Target, phosphopantetheine-binding protein from Eubacteriales: MERSEILSVLNAKIKEIKDNGKILSEDDYLDFKGAGLNSLELMTIIVYLEDYYEIEFEDEDLLISEYVYIKDLMDIVCKRMQLESL

Starting design, a 72-residue minibinder and the first running best: QNLSASELREIKRLLRAINKEVRKGKREGMSAEEIREILKSEDFRNYLLEEEPGADPSLVEIAIEFWVELIN

A model of the two together, with the target as the first chain:
Amino acid sequence: MERSEILSVLNAKIKEIKDNGKILSEDDYLDFKGAGLNSLELMTIIVYLEDYYEIEFEDEDLLISEYVYIKDLMDIVCKRMQLESL
Amino acid sequence: QNLSASELREIKRLLRAINKEVRKGKREGMSAEEIREILKSEDFRNYLLEEEPGADPSLVEIAIEFWVELIN
Repeated sequence: MERSEILSVLNAKIKEIKDNGKILSEDDYLDFKGAGLNSLELMTIIVYLEDYYEIEFEDEDLLISEYVYIKDLMDIVCKRMQLESL
Repeated sequence: QNLSASELREIKRLLRAINKEVRKGKREGMSAEEIREILKSEDFRNYLLEEEPGADPSLVEIAIEFWVELIN
């Protein structure tokens, strides 16, 4: 799985929700300090990623207090795709 | 706005259900506006409450409103 593709998908979807004119990197914050996402917006992105990649985030993946950076979402996508690649 | 862990799980289930209906509408050739009208309907709200028993009606309204804003 290519992390650059996941980042590109995230940038496109986040721009749709919060068009701030920025191209985000994986080291950017998810919250007001970076992407500007609140919890509901983050859940919408998670649902979008699940649909786009045909994966499912589990309850343990939804510990939002542990989501600090964009790469935290990317890591979960990679993990779930590896588990479901067979 | 910090939602509790249980509220986040419920919101995610609601958003999944809404996304499923959005995808169905797109597969059937519906325009974004036609899909928005379905999502705003009382029939759809009642459908979600039946599909997700025990869902908080205020969270249902929030999830619908949010998704309506995102449809292109």

Every structure here is a computed model, and every ranking rests on how favorable the modelled interface looks, not on a laboratory measurement.

## Design 1: L8Y

Q: Leu8 sits on the binder's first helix, where its side chain lies against the target's Ile64. What happens when a larger, aromatic side chain with a hydroxyl group takes its place?

A: The design ranks lower, so Leu8 stays. The model does not place Tyr8 dependably, so its new contacts cannot be read. A plausible reason is that tyrosine's extra size and polar group suit the spot beside the target's greasy Ile64 less well than compact leucine does.

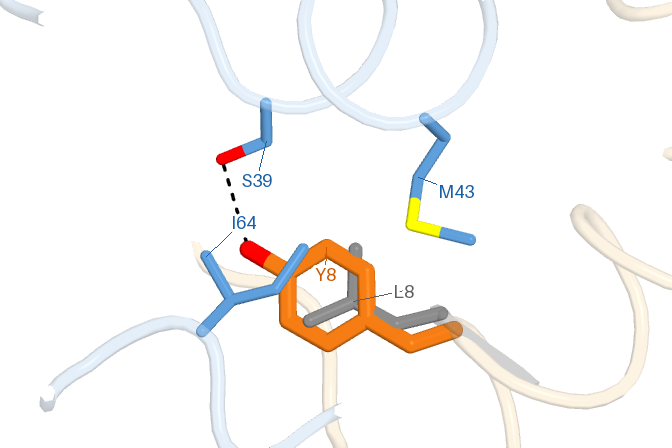
L8Y, with the old side chain in gray, the new one in orange and the target's Ser39, Met43 and Ile64 in blue. Throughout, dashed lines are the polar contacts of just the one model drawn; a bond that most other predictions lack is treated as absent in the text.

## Design 2: K12L

Q: Lys12, one helical turn further along the binder, forms a salt bridge with the target's Glu50. Its side chain also hydrogen-bonds to the backbone of the target's Phe57 and rests against the target's Leu62. How does the design fare if leucine replaces it, giving up the charge?

A: It ranks level with the running best, and Lys12 is kept. The position of Leu12 is uncertain in the model, so no new contacts can be named. Perhaps leucine's greasy surface suits the target's Leu62 well enough to offset the lost charge pairing.

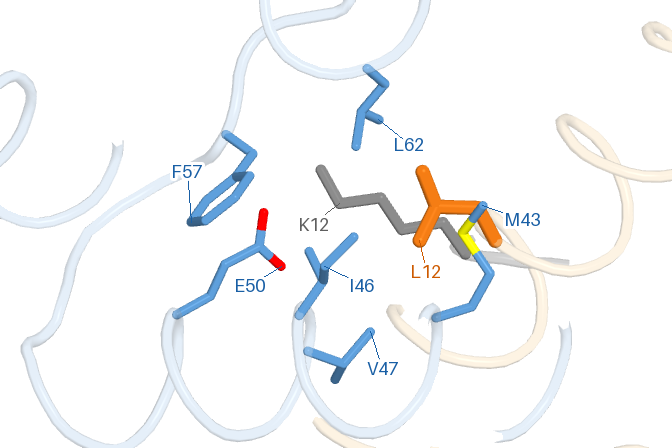
K12L, shown with the target's Met43, Ile46, Val47, Glu50, Phe57 and Leu62.

## Design 3: Q1L + R9K

Q: Two substitutions arrive together. Gln1, in the loop at the binder's start, uses its own backbone to hydrogen-bond with the target's Ser39. Arg9, on helix 1, lies against the target's Asp59. Does changing both side chains move the ranking?

A: No; the pair ranks level, and neither substitution is carried forward. Neither new side chain has a reliable position. The result would make sense if Lys9, which keeps arginine's positive charge, still suits the neighborhood of the target's acidic Asp59.

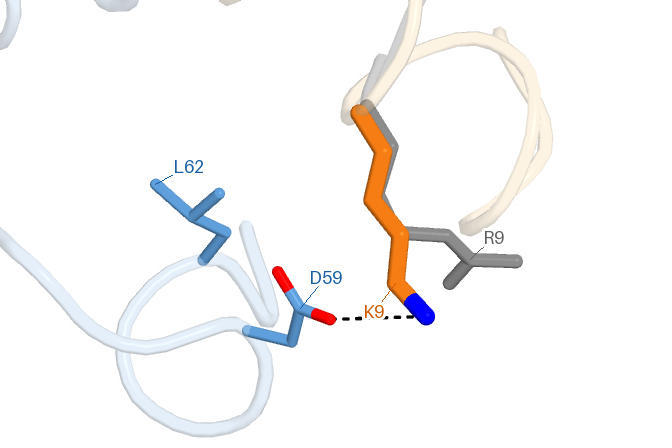
R9K, shown with the target's Asp59 and Leu62.

## Design 4: K12N + N19I

Q: Lys12 again starts with its salt bridge to the target's Glu50, its hydrogen bond to the backbone of the target's Phe57 and its contact with the target's Leu62. Asn19, two turns further along helix 1, touches the target's Val47. What do a short polar residue at 12 and a greasy one at 19 do together?

A: This design ranks lower, and both original residues remain. The model settles on no clear position for either replacement. Losing the charge at 12 cannot be the whole story, since K12L ranks level. Asn12 may suffer from offering neither lysine's charge nor leucine's greasy surface, but Ile19 could equally be at fault.

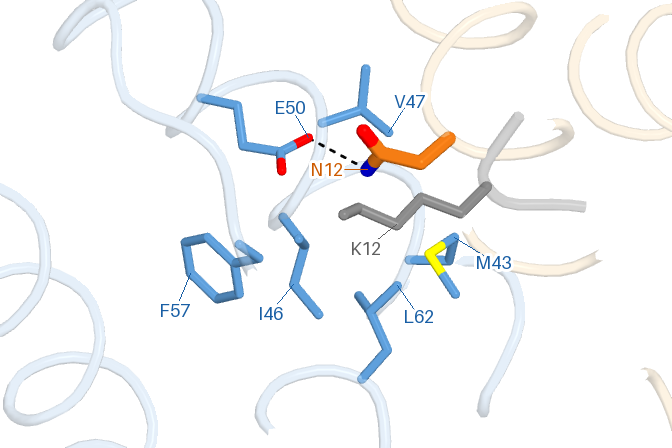
K12N, shown with the target's Met43, Ile46, Val47, Glu50, Phe57 and Leu62.

## Design 5: R9K + K12Y

Q: Arg9 lies against the target's Asp59, while Lys12 pairs with the target's Glu50, bonds to the backbone of the target's Phe57 and touches the target's Leu62. If lysine goes in at 9 and tyrosine at 12, where does the design land?

A: Level with the running best, which is left unchanged. Both new side chains are poorly resolved in the model, so the contacts do not explain the result. One possibility is that tyrosine's aromatic ring covers some of the greasy surface near the target's Leu62, making up for the missing charge.

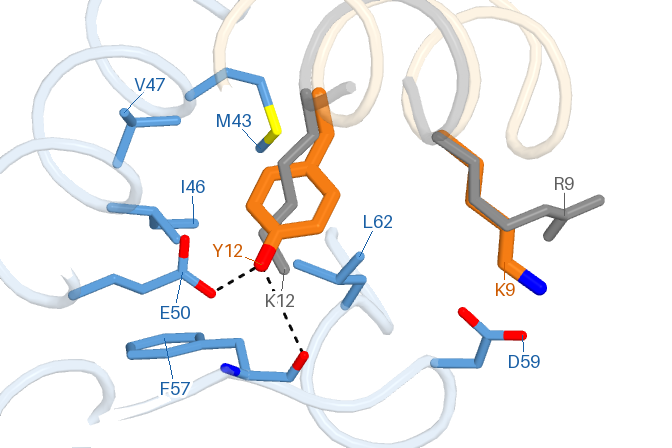
R9K + K12Y, shown with the target's Met43, Ile46, Val47, Glu50, Phe57, Asp59 and Leu62.

## Design 6: L15F + R23N

Q: Leu15, midway along the binder's helix 1, rests against the target's Met43 and Val47. Arg23, near the end of that helix, forms a salt bridge with the target's Asp51. What follows from a bigger aromatic residue at 15 and a shorter, uncharged one at 23?

A: The design ranks far higher, and both substitutions are carried forward. Phe15 now lies against the target's Leu40, Met43 and Thr44, while Asn23 only grazes the target's Asp51.

Nearby, the binder's Arg9 gains a salt bridge with the target's Asp59, and Lys12 lies against the target's Glu50. In exchange, Lys12 drops its bond to the backbone of the target's Phe57, Ile11 leaves the target's Leu40, and Arg16 no longer rests against the target's Glu56. The larger ring at 15 probably fills the greasy surface more fully, but the pair is not separated, so the share due to R23N is unknown.

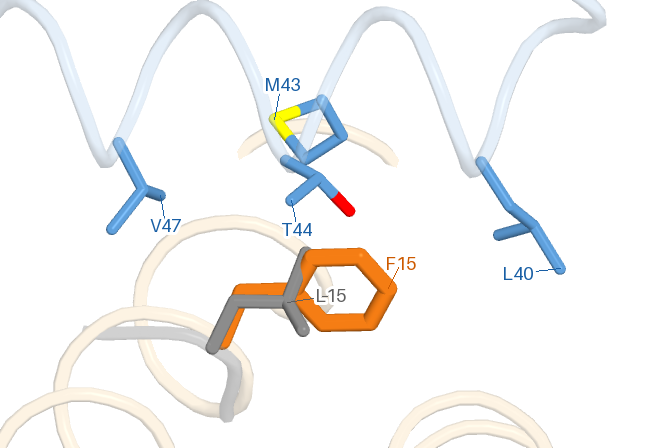
L15F, shown with the target's Leu40, Met43, Thr44 and Val47.

## Design 7: L8V + F15M

Q: In the new running best, Leu8 rests against the target's Leu62, and Phe15 covers the target's Leu40, Met43 and Thr44. Would a smaller greasy residue at 8 and a flexible, non-aromatic one at 15 do as well?

A: The design ranks far lower, and the running best stands. Val8 actually touches more of the target: Met43, Leu62 and Ile64. Met15, however, keeps only Thr44. The likeliest cause is the loss of phenylalanine's broad ring at 15, although L8V has not been tried without it.

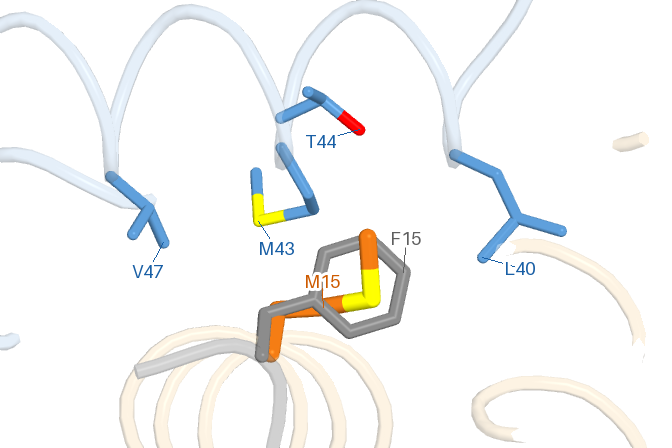
F15M, shown with the target's Leu40, Met43, Thr44 and Val47.

## Design 8: L8R + F15M

Q: Methionine is tried at 15 once more, in place of the Phe15 that covers the target's Leu40, Met43 and Thr44. This time Leu8, beside the target's Leu62, becomes a long, charged arginine. Where does this combination rank?

A: Far lower, so Leu8 and Phe15 both remain. The model gives no trustworthy position for either new side chain. A charged residue seems a poor match for the greasy surface by position 8, but F15M is also present, and the two effects cannot be told apart.

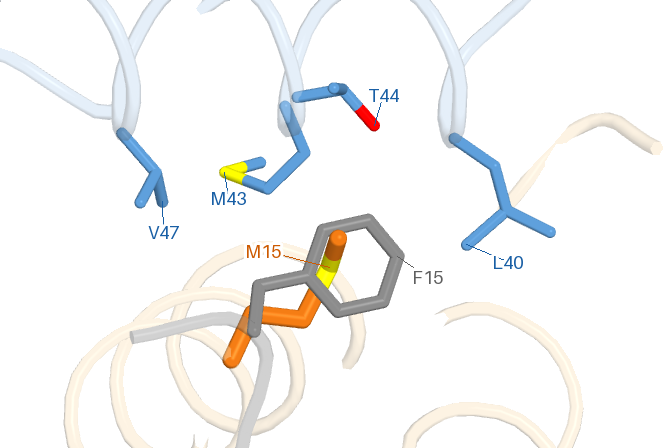
F15M, here alongside L8R, shown with the target's Leu40, Met43, Thr44 and Val47.

## Design 9: Q1D + L70A

Q: Gln1 has no lasting contact with the target in the running best. Leu70, on the binder's helix 4, lies against the target's Ile17. What is the effect of an acidic residue at 1 and a much smaller side chain at 70?

A: The design ranks level, and neither substitution is adopted. Asp1 just brushes the target's Ser39, and Ala70 no longer reaches the target. Leucine's contact with the target's Ile17 therefore appears to add little to the prediction, unless Q1D is masking a cost.

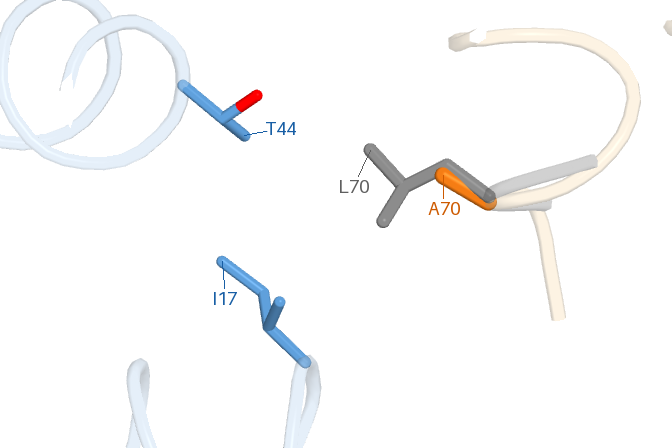
L70A, shown with the target's Ile17 and Thr44.

## Design 10: R9K + K12F

Q: Arg9 now both touches the target's Asp59 and forms a salt bridge with it. Lys12 lies against the target's Met43, Glu50 and Leu62, with a salt bridge to Glu50. Can lysine at 9 and a fully greasy aromatic at 12 improve on that?

A: They rank level with the running best, which is retained. Lys9 loses steady contact with the target. Phe12 gives up the salt bridge but rests against the target's Met43, Ile46, Val47 and Leu62, and the binder's Arg16 gains a hydrogen bond to the backbone of the target's Phe57. The wider greasy contact may simply balance the lost charge pairings.

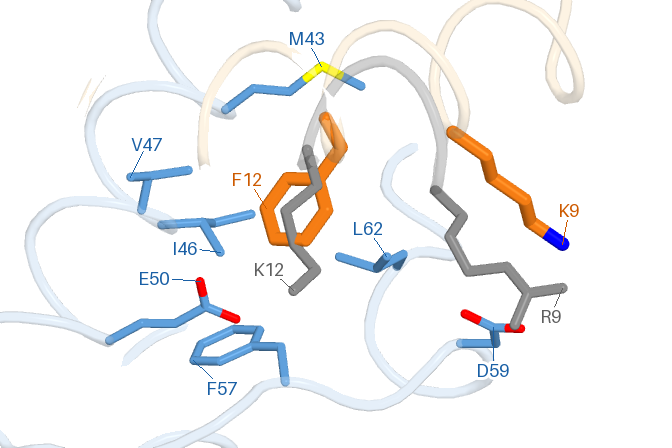
R9K + K12F, shown with the target's Met43, Ile46, Val47, Glu50, Phe57, Asp59 and Leu62.

## Design 11: K12H

Q: Lys12 is substituted alone, starting from its salt bridge with the target's Glu50 and its contacts with the target's Met43, Glu50 and Leu62. Histidine is shorter and carries a polar aromatic ring. Does it hold the site?

A: The design ranks higher, and K12H joins the running best. His12 keeps all three contacts and hydrogen-bonds to the target's Glu50. Elsewhere, the binder's Arg9 loses its salt bridge with the target's Asp59, Trp67 leaves the target's Thr44, and Leu70 leaves the target's Ile17.

Histidine may suit this mixed site because one side chain can both cover greasy residues and bond to an acidic one. That reading is tentative, as tyrosine is also polar and aromatic, yet K12Y ranks level when paired with R9K in an earlier background.

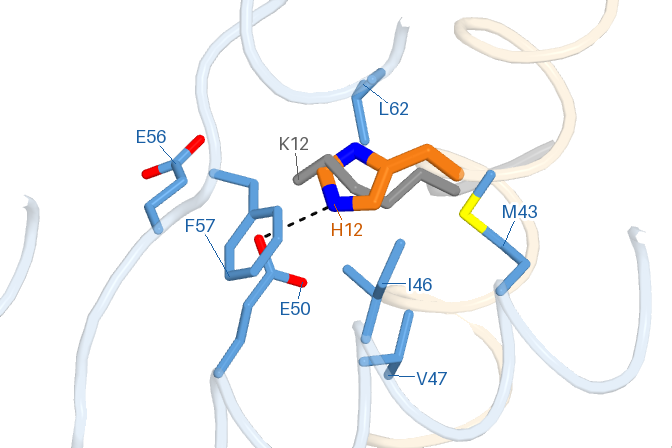
K12H, shown with the target's Met43, Ile46, Val47, Glu50, Glu56, Phe57 and Leu62.

## Design 12: L3F + N19H

Q: Leu3, in the loop before the binder's helix 1, only skims the target's Leu40. Asn19 rests against the target's Val47. What do two aromatic replacements, one greasy and one polar, bring?

A: The design ranks higher, and both substitutions are carried forward. Phe3 lies against the target's Ser39 and Leu40. His19 touches the target's Val47, Tyr48 and Asp51, and hydrogen-bonds to Asp51. The binder's Trp67 also regains the target's Thr44. Larger side chains reaching more of the target probably help at both places, but how much each contributes is unresolved.

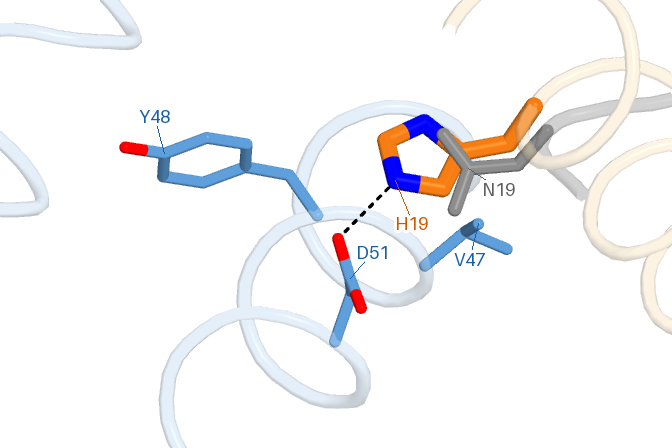
N19H, shown with the target's Val47, Tyr48 and Asp51.

## Design 13: A5L + R16K

Q: Ala5, at the start of helix 1, makes slight contact with the target's Leu63. Arg16 lies against the target's Val47 and forms a salt bridge with the target's Glu56. How do a larger greasy residue at 5 and a lysine at 16 rank?

A: Level, so the running best is unchanged. Leu5 rests more fully against the target's Leu63. Lys16 keeps Val47 but loses the salt bridge, while the binder's Arg9 regains one with the target's Asp59. The gains and losses may cancel.

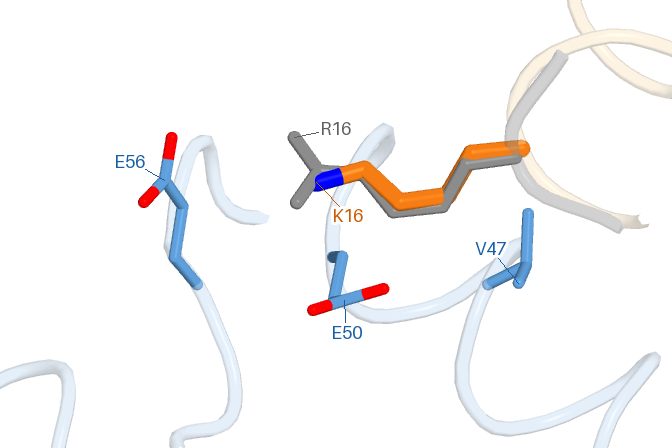
R16K, shown with the target's Val47, Glu50 and Glu56.

## Design 14: E50R + I62L

Q: The binder's own Glu50, on helix 3, has no steady contact with the target. The binder's Ile62, on helix 4, lightly touches the target's Leu40. Does reversing the charge at 50 and reshaping the greasy side chain at 62 matter?

A: Apparently not: the design ranks level, and neither substitution is kept. Arg50 still makes no steady contact, while Leu62 of the binder settles against the target's Leu40. That extra contact is probably too small an addition to shift the prediction.

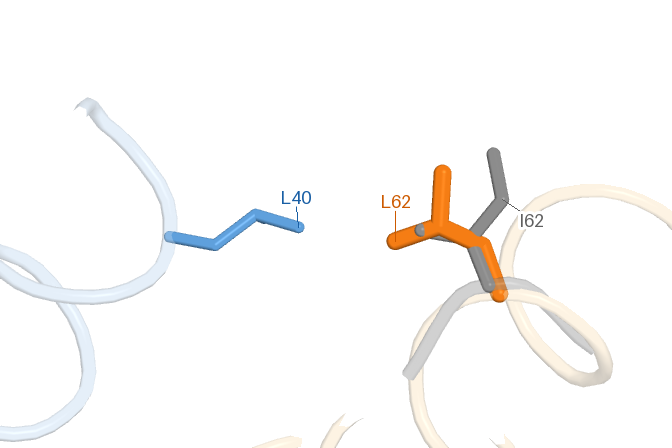
I62L, shown with the target's Leu40.

## Design 15: R16K + L59I

Q: Arg16 again begins against the target's Val47, with a salt bridge to the target's Glu56. The binder's Leu59, on helix 4, has no steady contact with the target. What does this pair of conservative substitutions do?

A: The ranking stays level, and the running best keeps both original residues. Lys16 holds on to Val47 without the salt bridge, and Ile59 remains out of contact. As in A5L + R16K, the bond to the target's Glu56 seems to carry little weight.

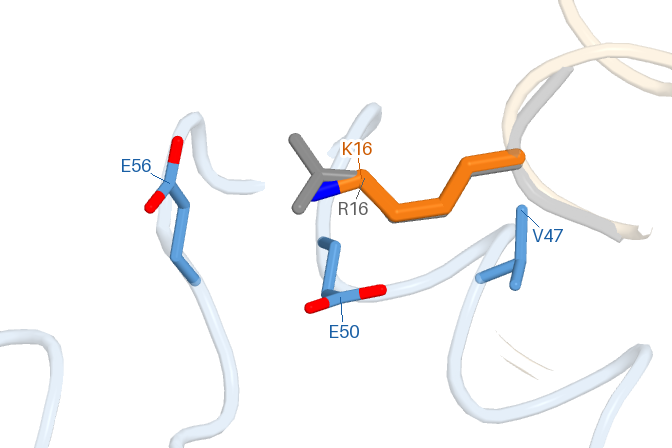
R16K, here alongside L59I, shown with the target's Val47, Glu50 and Glu56.

## Design 16: F66H

Q: Phe66, on the binder's helix 4, lies against the target's Leu40 and Glu41. Histidine is also aromatic but more polar. How does it compare when substituted alone?

A: It ranks level, and Phe66 stays. His66 keeps both contacts and adds a hydrogen bond to the target's Thr44. The binder's Arg9 regains its salt bridge with the target's Asp59, and the binder's Ile62 rests against the target's Leu40. The contact list grows without a higher ranking, perhaps because histidine gives up some of phenylalanine's greasy character.

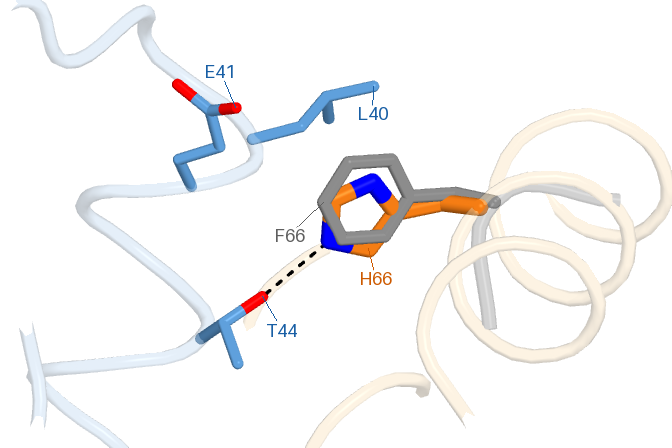
F66H, shown with the target's Leu40, Glu41 and Thr44.

## Design 17: K24R + F66H

Q: Phe66, against the target's Leu40 and Glu41, again becomes histidine. Lys24, near the end of helix 1 and without steady contact with the target, becomes arginine. Does the added substitution alter the picture?

A: The design ranks level once more, and nothing is carried forward. His66 repeats its contacts with the target's Leu40 and Glu41 and its hydrogen bond to Thr44, and the binder's Ile62 reaches Leu40. Arg24 stays out of contact and keeps the same charge as lysine, which may be why it has no visible effect.

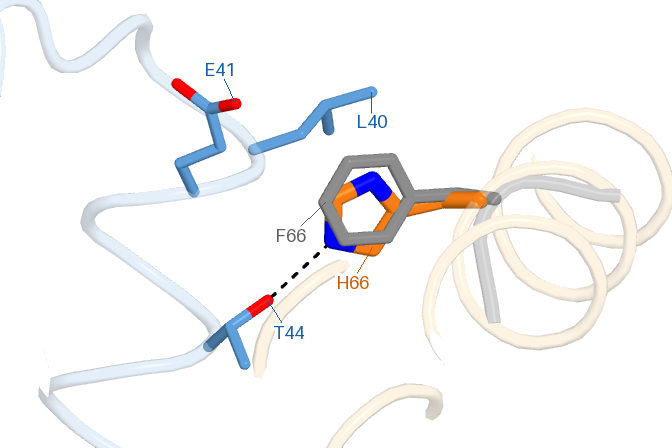
F66H, here alongside K24R, shown with the target's Leu40, Glu41 and Thr44.

## Design 18: F3T + A5Y

Q: Phe3 rests against the target's Ser39 and Leu40, and Ala5 makes slight contact with the target's Leu63. What if the aromatic residue moves, in effect, from 3 to 5, leaving a small polar threonine behind?

A: The design ranks lower, and Phe3 and Ala5 remain. Thr3 has no steady contact with the target. Tyr5 lies against the target's Asp59 and Leu63, and its side chain hydrogen-bonds to the backbone of Asp59.

The binder also gains a salt bridge from Arg9 to the target's Asp59, a contact from Phe15 to Val47 and one from Leu70 to Thr44. Losing Phe3's cover over the target's Leu40 may outweigh all this, though an unfavorable effect of Tyr5 is not excluded.

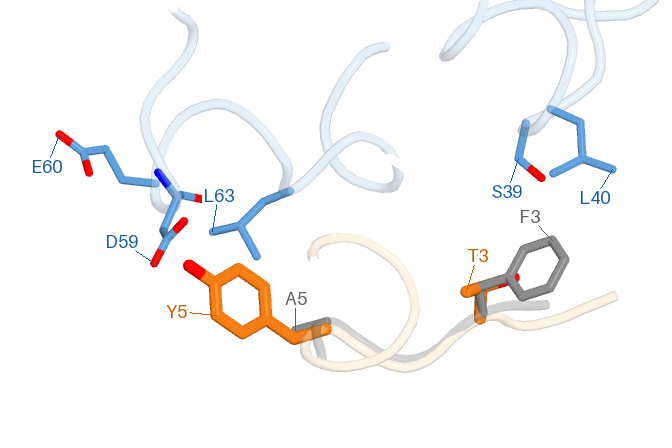
F3T + A5Y, shown with the target's Ser39, Leu40, Asp59, Glu60 and Leu63.

## Design 19: R16K + F66H

Q: Two earlier substitutions now meet. Arg16 starts against the target's Val47 with its salt bridge to the target's Glu56, and Phe66 starts against the target's Leu40 and Glu41. Do lysine and histidine achieve more together?

A: They rank level, and the running best is unchanged. Lys16 keeps Val47 and loses the salt bridge. His66 keeps Leu40 and Glu41 and bonds to the target's Thr44, while the binder's Ile62 touches Leu40. The new hydrogen bond may do no more than offset what is lost.

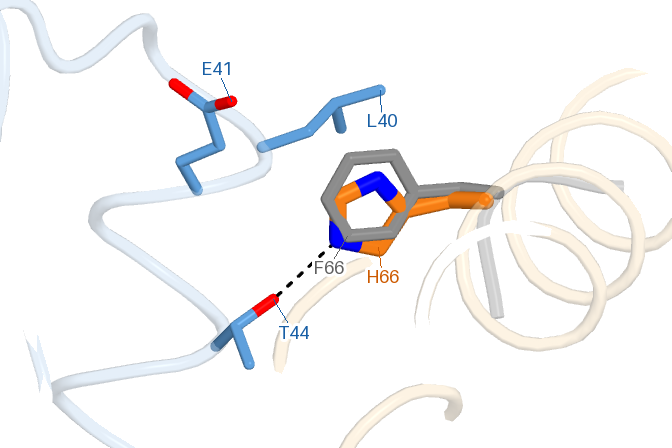
F66H, here alongside R16K, shown with the target's Leu40, Glu41 and Thr44.

## The best design

Q: Which design stands at the end, and what does it contain?

A: It is the one reached with L3F + N19H, which also holds L15F, R23N and K12H. It ranks far higher than the starting design, and its modelled interface is confident.

Best design: QNFSASELREIHRLFRAIHKEVNKGKREGMSAEEIREILKSEDFRNYLLEEEPGADPSLVEIAIEFWVELIN

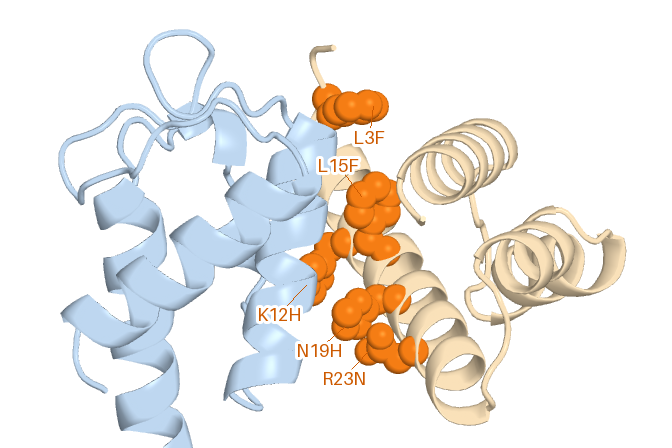
The whole final complex, with the target in pale blue, the binder in pale orange and the side chains that differ from the start as orange spheres.

## What this target wants from a binder

Q: Which positions carry the interface, and what does each need?

A: The predictions favor a greasy helix 1 with polar groups placed where the target is acidic. Position 15 stands out: phenylalanine covers the target's Leu40, Met43 and Thr44, and both designs with methionine there rank far lower, though each also changes position 8. At position 8, leucine is the safest choice; tyrosine alone ranks lower, while valine and arginine were tried only alongside F15M.

Position 12 favors histidine, which combines greasy contact with a hydrogen bond to the target's Glu50. Leucine alone ranks level with lysine there, so a charge is not essential. Phenylalanine at 3, over the target's Ser39 and Leu40, and histidine at 19, by Val47 and Asp51, are favored as a pair.

Q: Where is there freedom, and what is best avoided?

A: Position 66 accepts phenylalanine or histidine equally. Lysine at 9 or 16 and alanine at 70 also rank level, but only in combined designs. The predictions speak against tyrosine at 8 and methionine at 15, and, less certainly, against threonine at 3 and the pairing of asparagine at 12 with isoleucine at 19. They also warn against counting contacts: F66H and F3T + A5Y both gain some without ranking higher.